Mutating a nanobody against a pyridoxamine 5'-phosphate oxidase family protein

The target is a pyridoxamine 5'-phosphate oxidase family protein from Nitrososphaerota: MIQYLIDSDIPIRLACLSTSDWPAVVSLWYVYRGEKFYCATQNTAKIVKYLRCSPKCGFEIAGDRFPYRGIRGYGKASILKDKGEDILRLLVQKYFKGKETSRLYKLLLSEKHLQDEVAIEVAPVSMFEWDYKERMSDSV

The starting nanobody, numbered sequentially along its chain: DVQLQASGGGSVQAGGSLRLSCVASQNVSSLFSVGWYRQVPGSQRERVALIVFGFIDYAGSVEGRFTISRDNAKNSIYLQMNNLKPEDSAVYYCRATLNRKYWGQGTQVTVSS

Structure prediction before any mutation:
Amino acid sequence: MIQYLIDSDIPIRLACLSTSDWPAVVSLWYVYRGEKFYCATQNTAKIVKYLRCSPKCGFEIAGDRFPYRGIRGYGKASILKDKGEDILRLLVQKYFKGKETSRLYKLLLSEKHLQDEVAIEVAPVSMFEWDYKERMSDSV
Amino acid sequence: DVQLQASGGGSVQAGGSLRLSCVASQNVSSLFSVGWYRQVPGSQRERVALIVFGFIDYAGSVEGRFTISRDNAKNSIYLQMNNLKPEDSAVYYCRATLNRKYWGQGTQVTVSS
Repeated sequence: MIQYLIDSDIPIRLACLSTSDWPAVVSLWYVYRGEKFYCATQNTAKIVKYLRCSPKCGFEIAGDRFPYRGIRGYGKASILKDKGEDILRLLVQKYFKGKETSRLYKLLLSEKHLQDEVAIEVAPVSMFEWDYKERMSDSV
Repeated sequence: DVQLQASGGGSVQAGGSLRLSCVASQNVSSLFSVGWYRQVPGSQRERVALIVFGFIDYAGSVEGRFTISRDNAKNSIYLQMNNLKPEDSAVYYCRATLNRKYWGQGTQVTVSS
């Protein structure tokens, strides 16, 4: 489980309750440290508003290549306004390896972008690994 | 609250070295992140080096020349600056993050050509 979280470049999918009580799902980059997930986004993002109103969330990290496997669970989110830059810099190291000259990399680390970046901390309450490898091992 | 006291600035010729120190009022191992920023008048503070969850992140302009470290026994954060260039001249600030960001007093670094 931990090695999958460290080695994976698959986004986390967070499910949360919108302010109109609809289930919302967003994909975010994450780092897993201290038994928690950390994401970063702009303070004006809808997911930030939703999680401030209703911090319970579901999550999944799973690839889309056969055979399917992943990590699934639920937990509580906290918005950390002073940790956004720190987490974003870890995220770009994880997801932007070898792309440090790209325009997106430079935009994400621009002064204007960093000023409004916040961290989303997800503390898992329940988390489990699922793996269809045995059910799918002889399928092509 | 976290109190930070920075020192070690000064004047040096290009190619020289300086070591900045920053003493924290709390155990530095309990902080979320620690780092060094610098500011030239008329500009925003820019990141020089950070330690976040044990990962070290340098600005491209200083990578290979500067080294951030911490000493938990002394509650101290260091920036070793080698092969200094005139463009490194700035006021240097240490920062710690716990529940919020805390900044030290600036220490001036001046590199003459």

All structures and mutation effects here come from computational prediction, not measurement.

If the binder carries phenylalanine 53 to leucine and glycine 54 to tryptophan, does predicted binding get stronger? No, it weakens sharply. In CDR2, Leu53 keeps the ring's contacts with the target's Arg33 and Tyr38 and adds a backbone hydrogen bond to Arg33, which Trp54 also reaches. These contacts don't explain the drop.

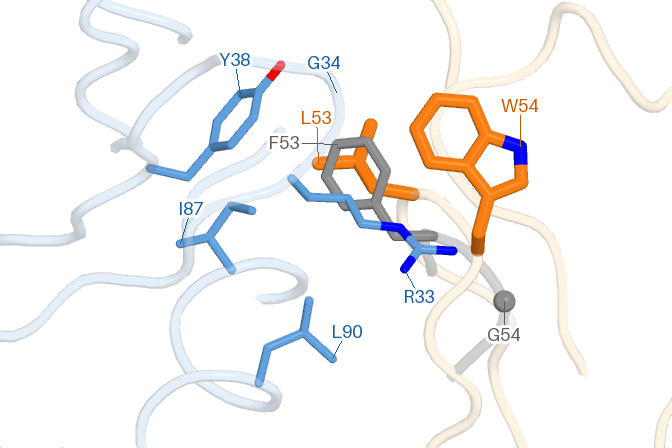
Phenylalanine 53 to leucine and glycine 54 to tryptophan near the target's Arg33 and Tyr38, with old side chains gray, new ones orange and target residues blue. Here and below, any dashes link polar atoms that lie close in one sampled model; a bond that most other predictions lack is treated as absent in the text.

Is a variant with phenylalanine 32 to leucine and threonine 97 to serine expected to bind better or worse? Much worse, and it cannot be placed reliably on the target. Phe32 in CDR1 normally rests against the target's Tyr38, Lys83, Asp86 and Ile87, while Thr97 in CDR3 meets Lys83. Shrinking both may leave this patch underfilled.

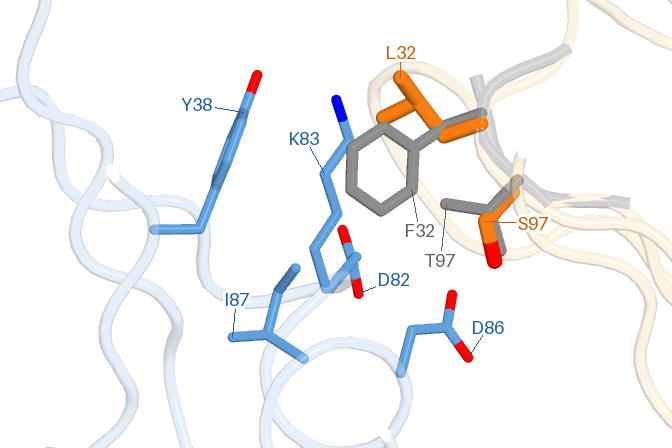
Phenylalanine 32 to leucine and threonine 97 to serine, laid onto the earlier pose by the target's Tyr38, Lys83 and Ile87.

Are glycine 54 to arginine and leucine 98 to tyrosine worth making? Probably not, as binding is predicted to fall. Tyr98 forms a backbone hydrogen bond to the target's Lys83, which leucine only grazed. Arg54, like glycine, finds no lasting partner, and its positive charge may be unwelcome near the target's Arg33.

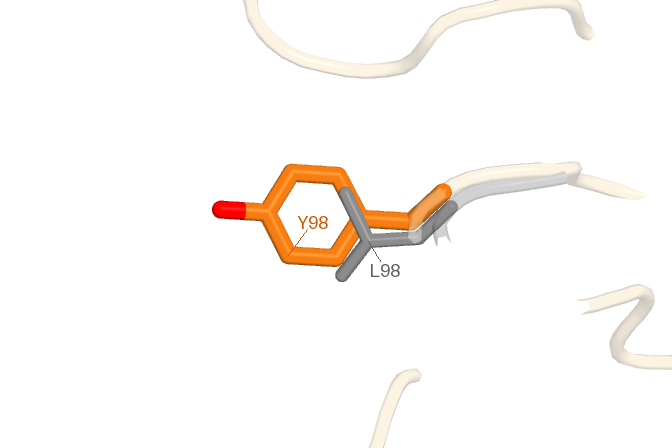
Leucine 98 to tyrosine, with no target residue close enough to be drawn.

Do phenylalanine 32 to tryptophan and asparagine 99 to aspartate cost any predicted binding? No, they gain some, and this variant becomes the current lead. The larger Trp32 extends to the target's Leu80 and hydrogen bonds to Asp86, while binder position 99 still only brushes the target's Asp82. Either mutation could be responsible.

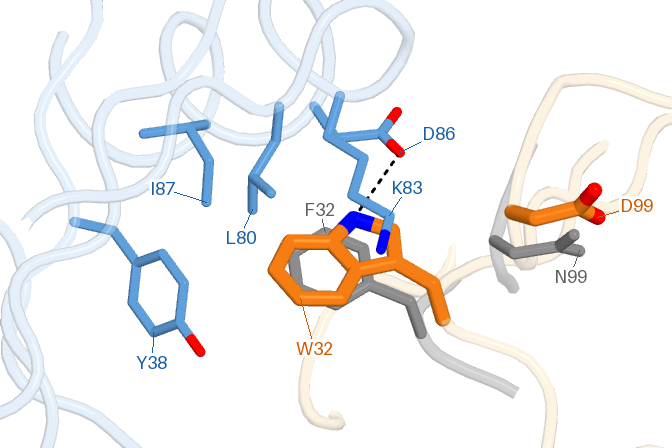
Phenylalanine 32 to tryptophan and asparagine 99 to aspartate, with the target's Tyr38, Leu80, Lys83 and Asp86.

Are aspartate 57 to threonine and threonine 97 to arginine likely to improve, impair or maintain binding? Likely to impair it badly, with no dependable binding position. The binder's Asp57 lay against the target's Arg89 and hydrogen bonded to Gln93. Removing that negative charge, or putting a long positive side chain beside the target's Lys83, could be costly.

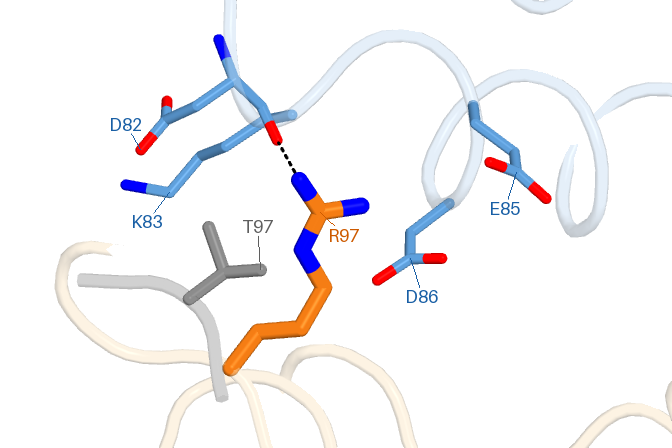
Threonine 97 to arginine near the target's Asp82, Lys83 and Asp86.

Would phenylalanine 55 to leucine with aspartate 99 to lysine strengthen modelled binding? No, it stays about the same, so the current lead stands. Leu55 preserves the greasy contact with the target's Leu90 and also meets Arg33. Binder position 99 remains peripheral, which may be why reversing its charge is tolerated.

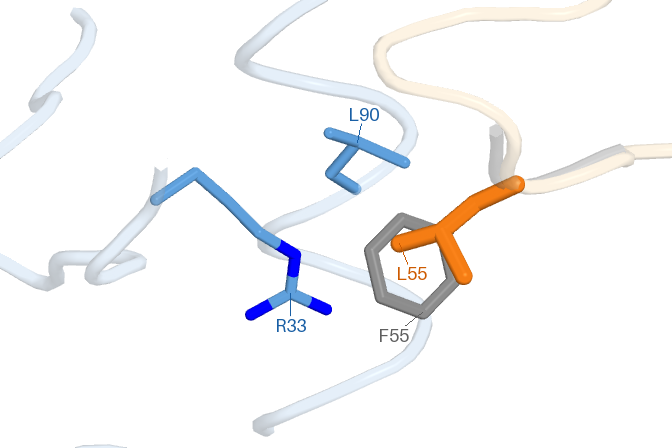
Phenylalanine 55 to leucine beside the target's Arg33 and Leu90.

How does predicted binding with phenylalanine 53 to glutamine and lysine 101 to tyrosine compare with the current lead? It is far worse, and the variant's placement is uncertain. The mutations remove the ring lying against the target's Arg33 and Tyr38, and the lysine that touched Asp82 and formed a salt bridge with Glu85. Either loss could matter.

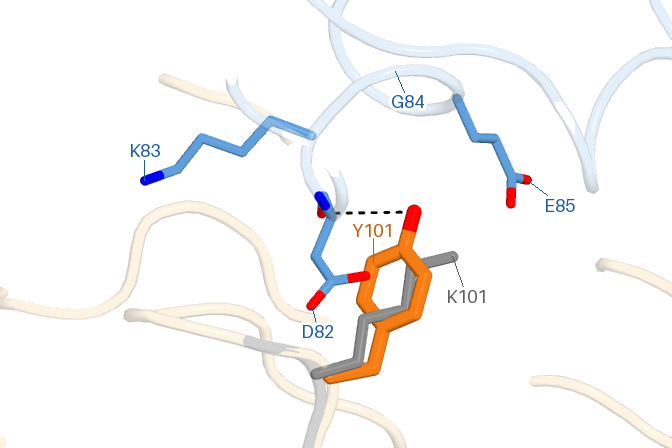
Lysine 101 to tyrosine near the target's Asp82 and Glu85.

What about phenylalanine 53 to glutamate with lysine 101 to arginine? A large fall in binding is predicted. Arg101 keeps the salt bridge to the target's Glu85 and adds hydrogen bonding to Asp82. Glu53 pairs with the target's Arg33 but leaves Tyr38, and the binder shifts, with Trp32 losing its Leu80 contact and Asp86 hydrogen bond. Charge pairing may be a poor substitute for the ring here.

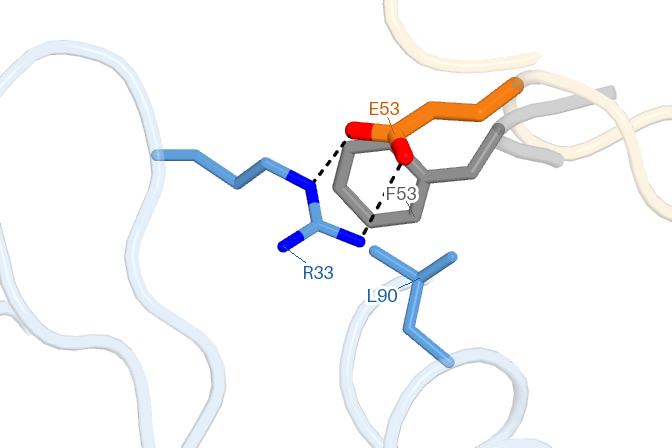
Phenylalanine 53 to glutamate by the target's Arg33 and Leu90, with the old binder laid onto the new pose.

Does arginine 100 to lysine cost anything? No, predicted binding holds, and the current lead is unchanged. Both side chains are positive, and both merely skim the target's Asp82.

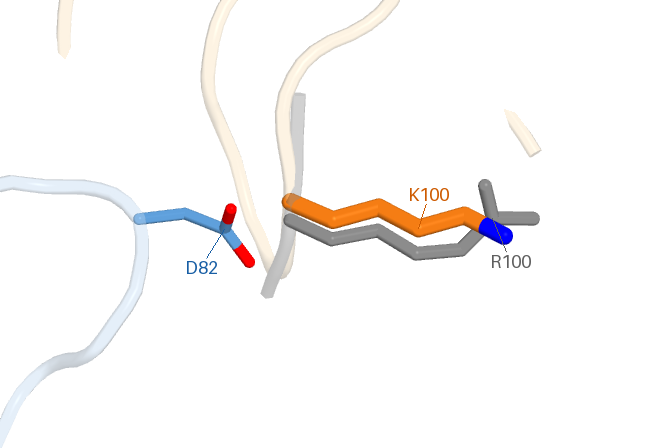
Arginine 100 to lysine near the target's Asp82.

What should we expect from glycine 54 to glutamate and threonine 97 to valine? Binding likely improves, making this the current lead. Glu54 forms a salt bridge with the target's Arg33 while Phe53 stays in place and gains contact with Leu90. Val97 trades a hydroxyl for a methyl, which may suit the hydrocarbon stem of the target's Lys83. Both are plausible contributors. Meanwhile, the binder's Trp32 gives up its Leu80 contact and Asp86 hydrogen bond.

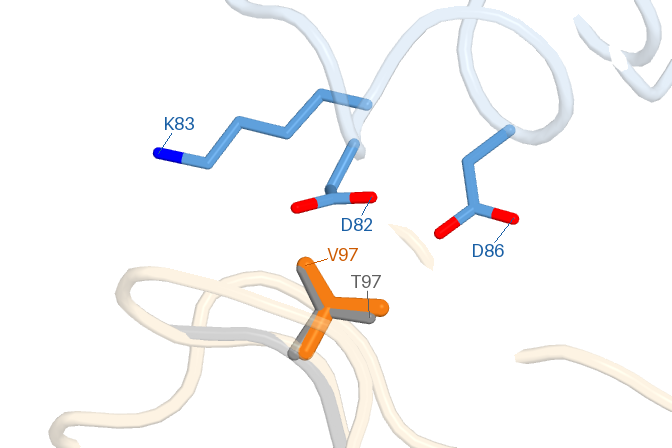
Threonine 97 to valine with the target's Asp82, Lys83 and Asp86.

If the binder carries serine 33 to lysine and arginine 95 to histidine, is stronger binding predicted? No, it is much weaker, with no trustworthy pose. Ser33 hydrogen bonded to the target's Asp86, and Arg95 formed salt bridges with Glu85 and Asp86. Histidine is shorter and mostly neutral, and lysine may be too long for the serine's spot.

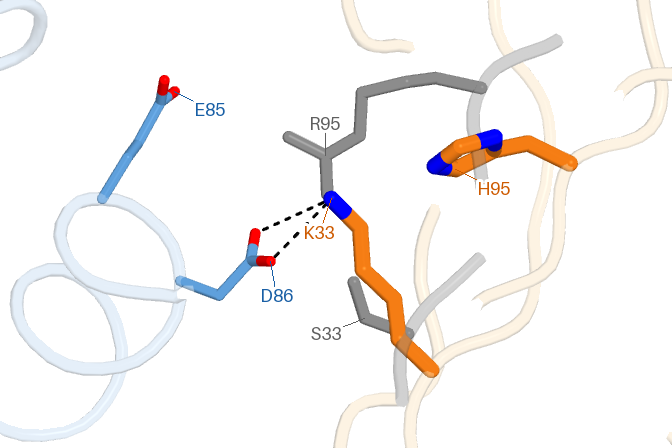
Serine 33 to lysine and arginine 95 to histidine by the target's Glu85 and Asp86.

Should a variant with glutamate 54 to arginine and phenylalanine 55 to tyrosine bind better or worse? Far worse, by prediction. Tyr55 still leans on the target's Leu90, but Arg54 loses the salt bridge to Arg33 and finds no replacement. Charge repulsion would fit both variants carrying Arg54, though neither tests it alone.

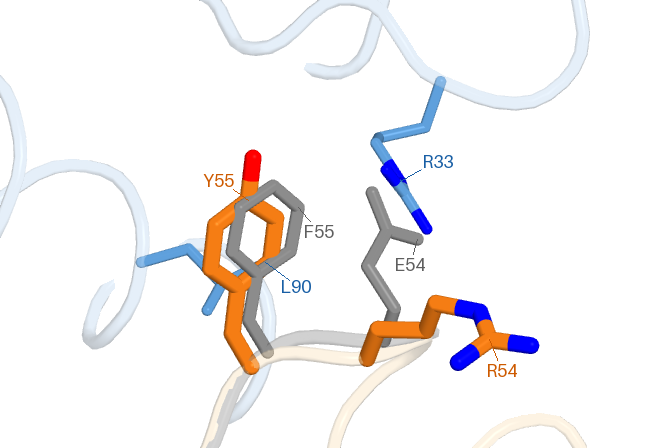
Glutamate 54 to arginine and phenylalanine 55 to tyrosine near the target's Arg33 and Leu90.

Is phenylalanine 53 to tyrosine, together with aspartate 99 to glutamine, worthwhile? Probably not, since predicted binding falls steeply. Tyr53 hydrogen bonds to the target's Tyr38 but loses touch with Ile87 and Leu90, and the binder's Leu98 loses a backbone hydrogen bond to Lys83. Gln99 stays peripheral, so the likelier cause is a hydroxyl drawing the ring off its hydrophobic neighbors.

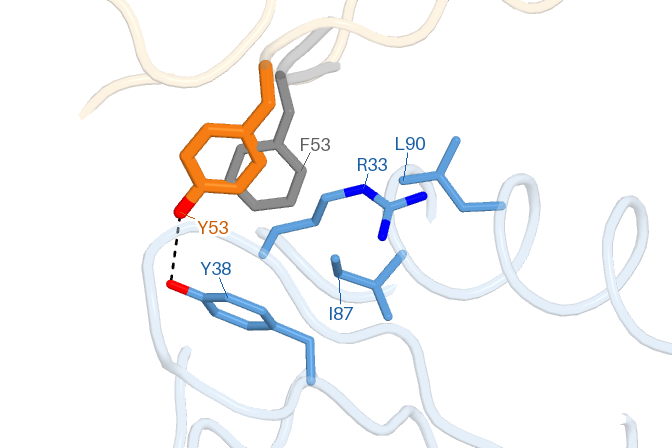
Phenylalanine 53 to tyrosine among the target's Arg33, Tyr38, Ile87 and Leu90.

Does reverting tryptophan 32 to phenylalanine cost any binding? No, a gain is predicted, and this becomes the current lead. Both rings meet the target's Tyr38, Lys83 and Ile87. Elsewhere, the binder's Leu50 reaches Asp86, while its Tyr37 and Asp57 let go of Glu85 and Arg89, respectively. With tryptophan's extra contacts already gone, the smaller ring may simply fit better.

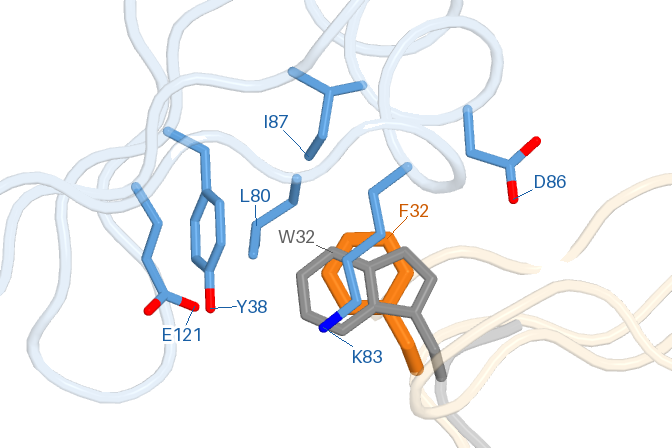
Tryptophan 32 to phenylalanine beside the target's Tyr38, Lys83 and Ile87.

Does phenylalanine 55 to asparagine improve, impair or maintain binding? It likely maintains it, so the current lead stays. Asn55 hydrogen bonds to the target's Arg33 and still touches Leu90. The binder's Tyr37 and Asp57 regain their contacts, while Leu50 leaves Asp86 and Phe53 leaves Leu90, an apparently even trade.

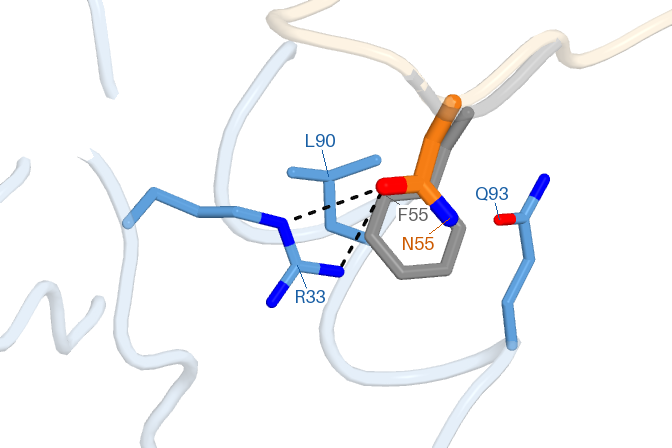
Phenylalanine 55 to asparagine with the target's Arg33, Leu90 and Gln93.

The best design carries glycine 54 to glutamate, threonine 97 to valine and asparagine 99 to aspartate. It has a confidently modelled interface and is predicted to bind far better than the start: DVQLQASGGGSVQAGGSLRLSCVASQNVSSLFSVGWYRQVPGSQRERVALIVFEFIDYAGSVEGRFTISRDNAKNSIYLQMNNLKPEDSAVYYCRAVLDRKYWGQGTQVTVSS

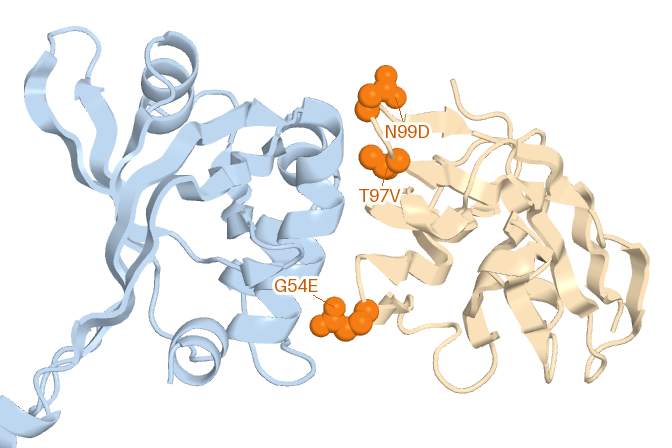
The final complex, with the target pale blue, the binder pale orange and side chains that differ from the start as orange spheres.

The predictions favor phenylalanine at binder position 32, against the target's Tyr38, Lys83 and Ile87, and at 53, against Arg33, Tyr38 and Leu90. Every variant replacing Phe53 fares far worse, although each carries a second mutation. They also favor the combination of glutamate at 54, facing the target's Arg33, and a compact valine at 97, beside Lys83.

The binder's polar contacts look worth keeping: Ser33 and Arg95 with the target's Asp86, Asp57 with Gln93, and positive Lys101 near Asp82. Binder position 55 tolerates leucine or asparagine, and 99 and 100 appear to contribute little directly. The models suggest avoiding arginine at 54 or 97, and giving up hydrophobic contact at 53 for a new hydrogen bond or salt bridge.